Q: The target is an RNA-binding protein from Methanomicrobiaceae.

Target sequence: MYNIYRLLINSNFVFQEGHLLKLAGQIRSVVGKHLVIVNCDSAQLPRLYADVVDSHQKPVGKLVEVFGNIKNPCAAVYCKDTGNCAINEKLYTK

Starting minibinder: DETMLERVLRGKRIETHEFKGYIFPIGFFSDRSILVLVMDLNGNELWFAREPQSKYDDADSIEDFLRKKYEAFIASQ

A: Every structure and outcome here is computed by a predictive model, and none comes from a binding measurement.

Q: What does Glu51Asp do to the binder?

A: It ranks far lower than the starting design. Binder Glu51, on strand 4, lies near the target's Glu65, a like charge. Aspartate keeps that charge on a shorter side chain, but the variant has no reliable placement on the target, so the size of the drop is unexplained.

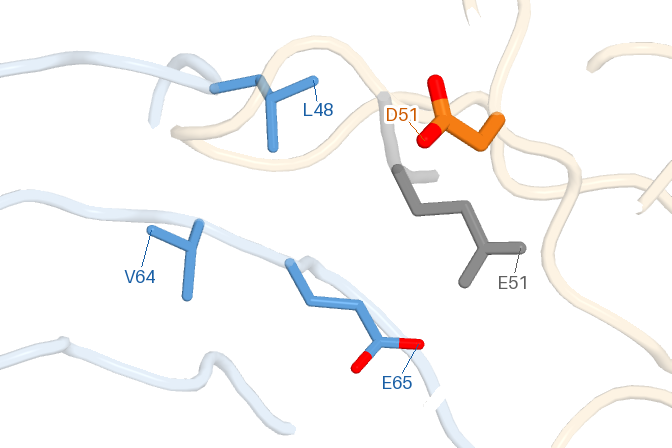
Glu51Asp overlaid on the earlier pose near target Leu48, Val64 and Glu65, with the old side chain gray, the new one orange and target residues blue. Here and below, any dashes link polar atoms that lie close in one sampled model; the description keeps to bonds found in a majority of the models.

Q: How about Asp31Lys + Arg50Asn + Glu51Arg + Gln77Met?

A: Predicted binding is much weaker. Arginine at 51 could in principle attract target Glu65, while methionine at 77 lacks the amide with which glutamine can hydrogen-bond to target Asn69. With four swaps and no dependable pose, their effects cannot be separated.

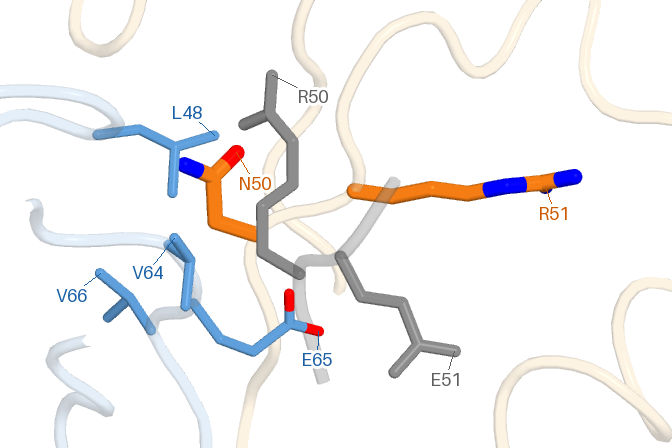
Arg50Asn and Glu51Arg, with target Leu48, Val64, Glu65 and Val66.

Q: And Ser33Thr?

A: This variant ranks lower. Binder Ser33, on strand 3, rests against target Tyr49. Threonine keeps the hydroxyl and adds a methyl group, which may crowd the spot, though the model settles on no pose that could confirm this.

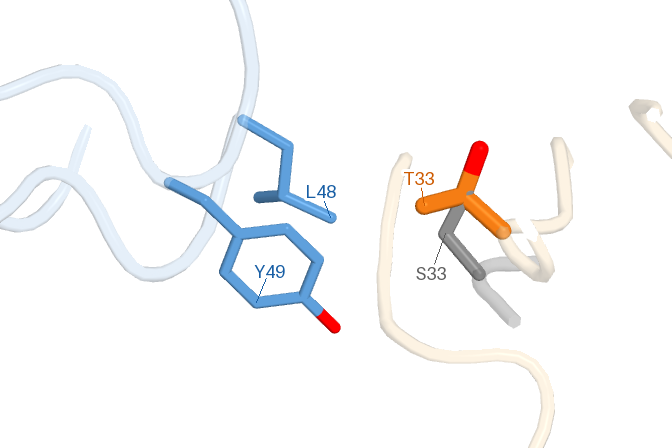
Ser33Thr beside target Leu48 and Tyr49.

Q: What comes of Asp31Pro + Leu46Arg + Phe48Leu + Gln77Arg?

A: It is predicted to bind far more weakly. Binder Phe48, on strand 4, has the broadest set of contacts, touching target Leu45, Val66, Phe67, Gly68, Ile70 and Pro73. A smaller leucine might fill that site poorly, but the docking is uncertain and any of the four swaps could contribute.

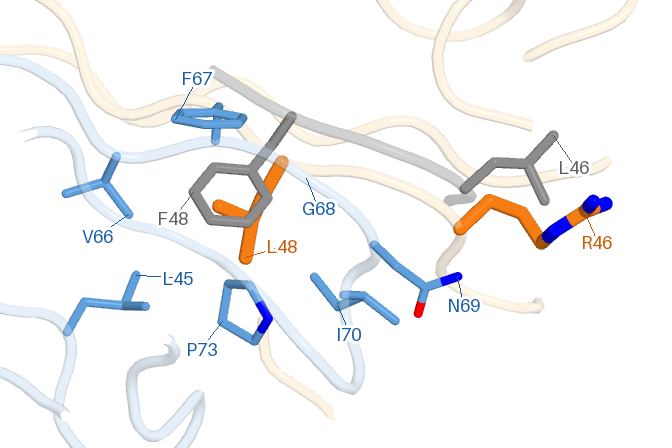
Phe48Leu and Leu46Arg, with target Leu45, Val66 to Ile70, and Pro73.

Q: Where does Glu45Ile land?

A: It ranks far below the starting design. Binder Glu45 sits in a loop and leans on target Ile70. Isoleucine might seem a natural partner for that nonpolar residue, yet no credible complex emerges, and the original contact does not explain why.

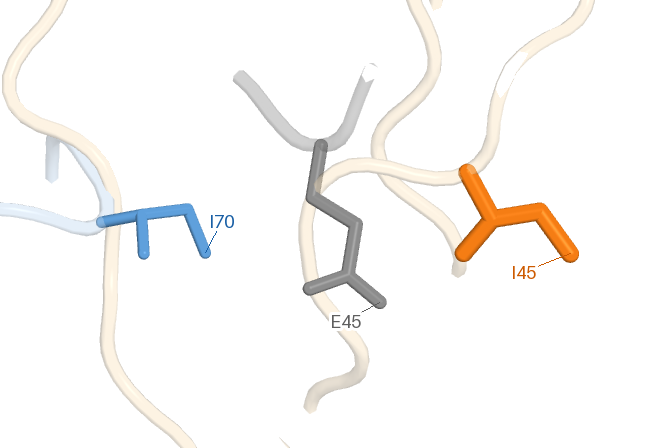
Glu45Ile overlaid on the earlier pose, next to target Ile70.

Q: What happens with Arg50Ile?

A: Predicted binding is much stronger, and this variant becomes the incumbent. Binder Arg50, on strand 4, makes a backbone hydrogen bond with target Val66. Isoleucine keeps it and adds side-chain packing against target Leu48 and Val66. A branched, nonpolar residue favors strands and probably suits this greasy patch better than a long, charged one.

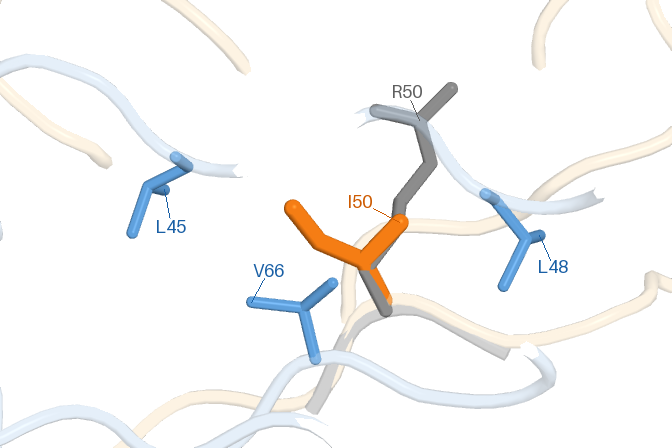
Arg50Ile among target Leu45, Leu48 and Val66.

Q: How does Pro52Asp fare on that background?

A: It ranks far lower than the incumbent. Binder Pro52, on strand 4, lies against target Tyr49, and the swap trades its rigid ring for a small acidic side chain. The model cannot place this variant with confidence, leaving the cause open.

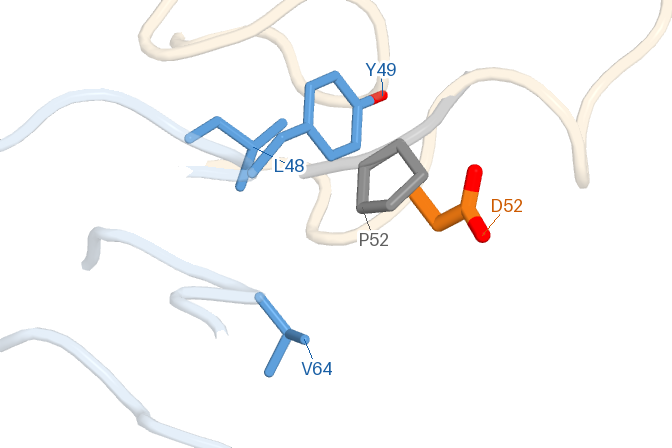
Pro52Asp overlaid on the earlier pose, with target Leu48, Tyr49 and Val64.

Q: What about Asp31Tyr?

A: The binder is predicted to bind much more weakly. Its loop residue Asp31 only grazes target Tyr49. A tyrosine could conceivably stack there, but no trustworthy pose appears, and so faint a contact does not account for the loss.

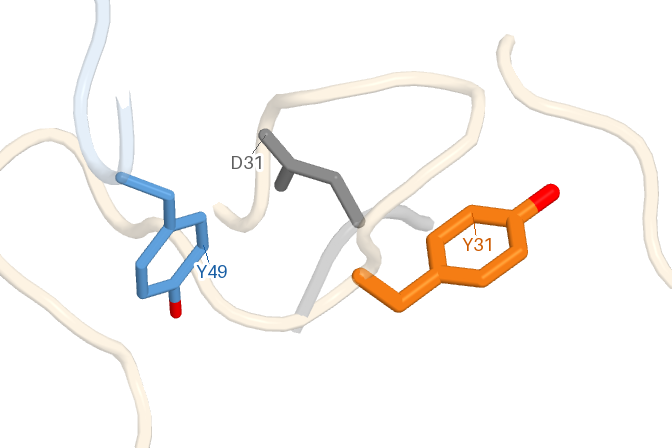
Asp31Tyr overlaid on the earlier pose, near target Tyr49.

Q: What is the result of Asp1Arg + Glu45Lys + Ala49Met + Ile50Val?

A: Predicted binding is far weaker. Valine shortens the binder side chain that meets target Leu48 and Val66, methionine adds bulk where binder Ala49 skims target Glu65, Val66 and Phe67, and lysine reverses a charge beside target Ile70. Without a reliable complex, no one swap can be blamed.

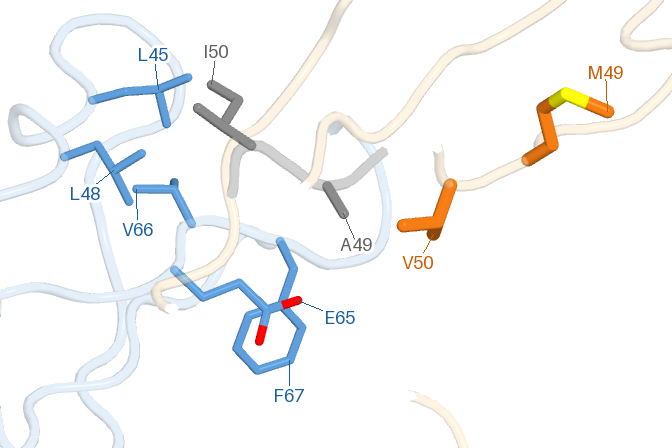
Ile50Val and Ala49Met overlaid on the earlier pose, with target Leu45, Leu48, Glu65, Val66 and Phe67.

Q: And Asp1Asn + Ser33Leu + Leu46Val + Ala49Glu?

A: This combination ranks far lower. Binder Asp1 has no lasting contact with the target, whereas positions 33 and 49 lie right at its surface and both grow larger. Crowding is possible, but the placement is unresolved and position 46 changes too.

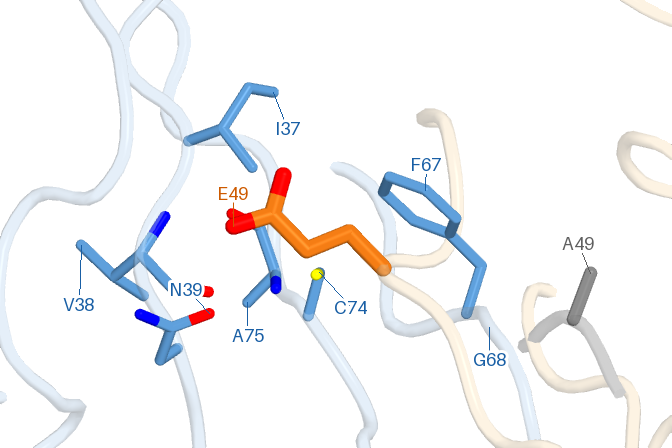
Ala49Glu overlaid on the earlier pose, with target Ile37, Val38, Asn39, Phe67, Gly68, Cys74 and Ala75.

Q: What does Ser33Asn do?

A: It is predicted to bind far more weakly. In the incumbent, Ser33 just brushes target Leu48 and Tyr49. Asparagine gains a hydrogen bond to Tyr49, but binder Arg32 loses its backbone bond to that residue, and binder Ile50 loses contact with target Leu48. The new bond seems to come at the expense of the surrounding fit.

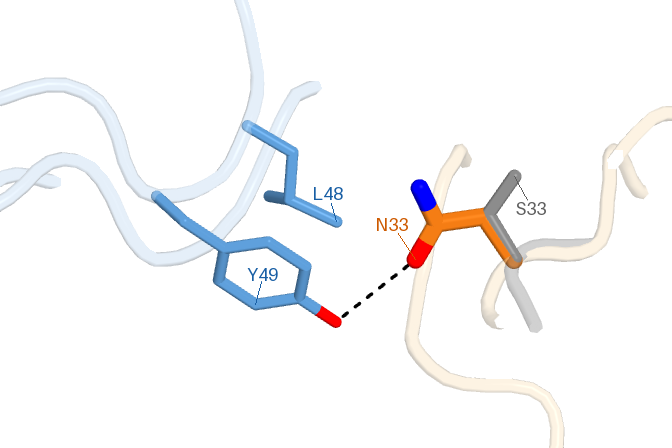
Ser33Asn with target Leu48 and Tyr49, the old binder overlaid on the new pose.

Q: How does Leu46Ala compare?

A: It ranks well below the incumbent, by a large margin. Binder Leu46, on strand 4, shares a backbone hydrogen bond with target Ile70, which alanine could also make. Since no firm pose results, one can only infer that the larger side chain helps hold this strand in shape.

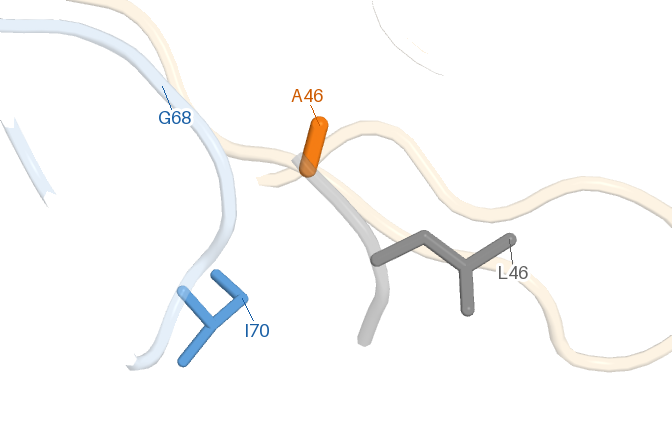
Leu46Ala overlaid on the earlier pose, beside target Gly68 and Ile70.

Q: What follows from Arg32Gly + Lys55Ala + Asp64Ser + Ser76Met?

A: The variant ranks higher and is the new incumbent. On binder helix 3, Met76 gives up one of serine's hydrogen bonds to target Asn69, keeps the backbone one, and adds packing on target Phe67 and Gly68. Binder Trp47 gains contacts with target Phe67 and Asn69, although Ile50 loses target Leu48. Binder Gly32 retains the backbone bond to target Tyr49, and positions 55 and 64 make no persistent target contact. Better coverage of Phe67 is a plausible reason, but the credit belongs to the four swaps together.

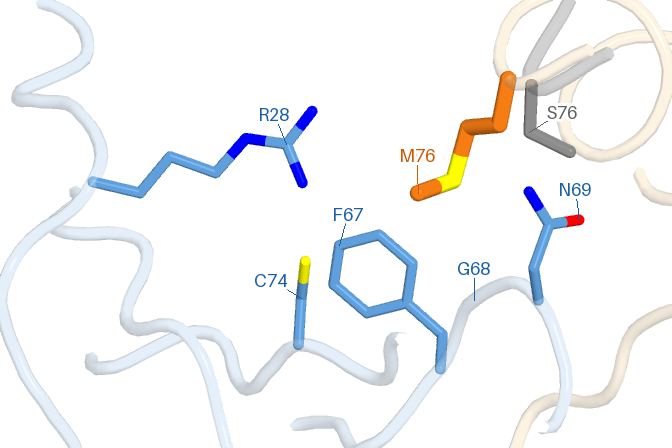
Ser76Met with target Arg28, Phe67, Gly68, Asn69 and Cys74.

Q: What does Pro52Asp do in this incumbent?

A: It is predicted to bind more tightly, and the swap is carried forward. Binder Pro52 here touches target Leu48 and Tyr49. Aspartate lets go of Leu48 but stays against Tyr49 and hydrogen-bonds to it, which may explain the gain. The same swap ranks far lower without the previous four, so its value depends on the rest of the binder, in a way the contacts do not reveal.

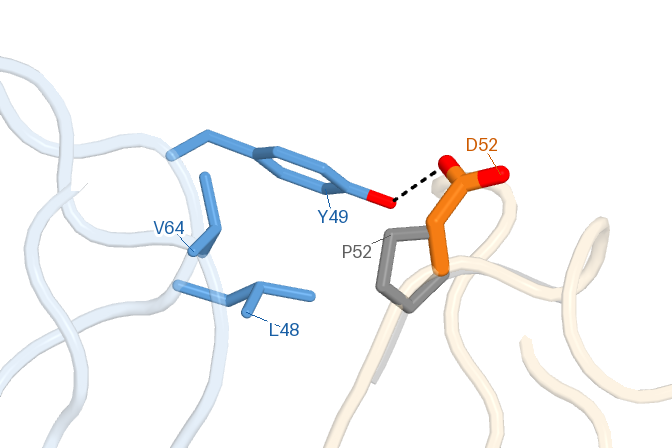
Pro52Asp with target Leu48, Tyr49 and Val64.

Q: How about Arg7Lys + Leu46Ile + Phe48Met + Ile50Gln?

A: Predicted binding is weaker. The backbone bonds at binder positions 46, 48 and 50 survive, but Met48 no longer packs against target Leu45, Gly68 or Pro73, and Gln50 rests on target Leu48 instead of Val66. Binder Glu45 and Trp47 lose target Ile70 and Phe67, respectively, while Ser33 gains target Tyr49. Thinner packing overall is a likely cause, though no swap is isolated.

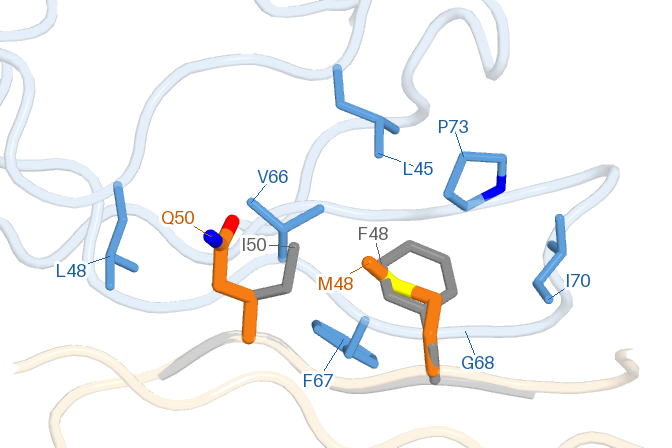
Phe48Met and Ile50Gln, with target Leu45, Leu48, Val66, Phe67, Gly68, Ile70 and Pro73.

Q: And Phe48Tyr?

A: It ranks far lower. Binder Tyr48 keeps the backbone bond with target Gly68 and still touches target Leu45 and Ile70, but its packing on Val66, Phe67, Gly68 and Pro73 is gone. This largely nonpolar site probably cannot accommodate the added hydroxyl without displacing the ring.

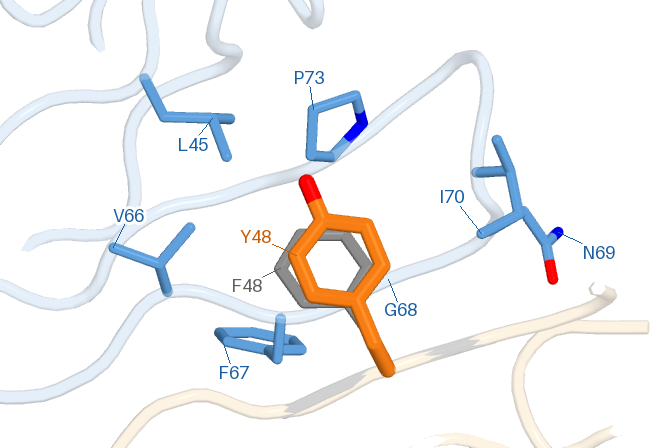
Phe48Tyr among target Leu45, Val66 to Ile70, and Pro73.

Q: What happens with Ile50Arg?

A: Restoring the original residue makes predicted binding weaker. The backbone bond with target Val66 remains, but the side-chain packing on it disappears. New contacts from binder Ser33 to target Tyr49 and from binder Glu51 to target Glu65 apparently do not compensate. This agrees with the forward swap in suggesting that nonpolar contact with Val66 matters.

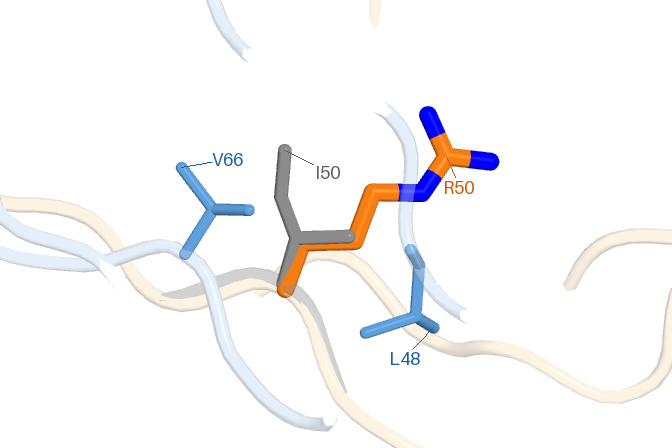
Ile50Arg next to target Leu48 and Val66.

Q: What comes of Arg7Gln + Glu45Tyr + Glu51Asp + Asp52Glu?

A: This variant is predicted to bind much more weakly. Glutamate lengthens the binder side chain that hydrogen-bonds to target Tyr49, tyrosine puts a ring beside target Ile70, and Glu51Asp already ranks far lower alone in the starting design. The pose is too uncertain to divide the loss among them.

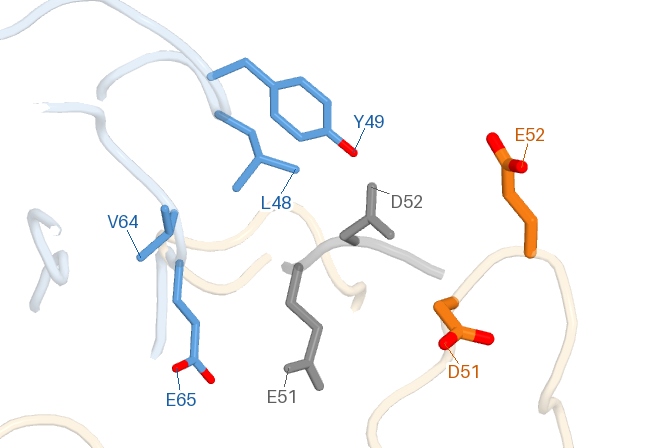
Asp52Glu and Glu51Asp overlaid on the earlier pose, with target Leu48, Tyr49, Val64 and Glu65.

Q: Which design ranks highest overall?

A: The one carrying Arg32Gly + Arg50Ile + Pro52Asp + Lys55Ala + Asp64Ser + Ser76Met. It ranks far higher than the start, and its interface is modelled with confidence.

Final sequence: DETMLERVLRGKRIETHEFKGYIFPIGFFSDGSILVLVMDLNGNELWFAIEDQSAYDDADSIESFLRKKYEAFIAMQ

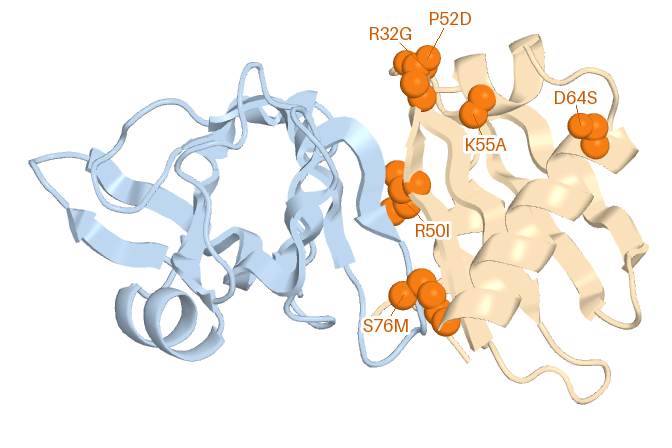
The whole final complex, with the target pale blue, the binder pale orange and side chains that differ from the start as orange spheres.

Q: What does this target want from a binder?

A: The predictions favor a binder strand whose backbone, at positions 46, 48 and 50, pairs with target Ile70, Gly68 and Val66. Side chains then appear to decide the fit: phenylalanine at 48 in the nonpolar site between target Leu45 and Pro73, isoleucine at 50 against target Val66, and leucine rather than alanine at 46.

Around that core, the best design covers target Phe67 with Trp47 and Met76, reaches target Asn69 with Gln77, and sets Met4 and Glu45 against target Ile70. Target Tyr49 takes a backbone bond from binder position 32 and a hydrogen bond from Asp52, which is favored only alongside the group of swaps at 32, 55, 64 and 76.

The predictions argue against a hydroxyl on the ring at binder position 48, arginine at 50, and enlarging Ser33. They also disfavor tyrosine at 31, isoleucine at 45 and aspartate at 51, for reasons that remain unclear. An extra hydrogen bond is not expected to help if it costs the packing and backbone bonds around it.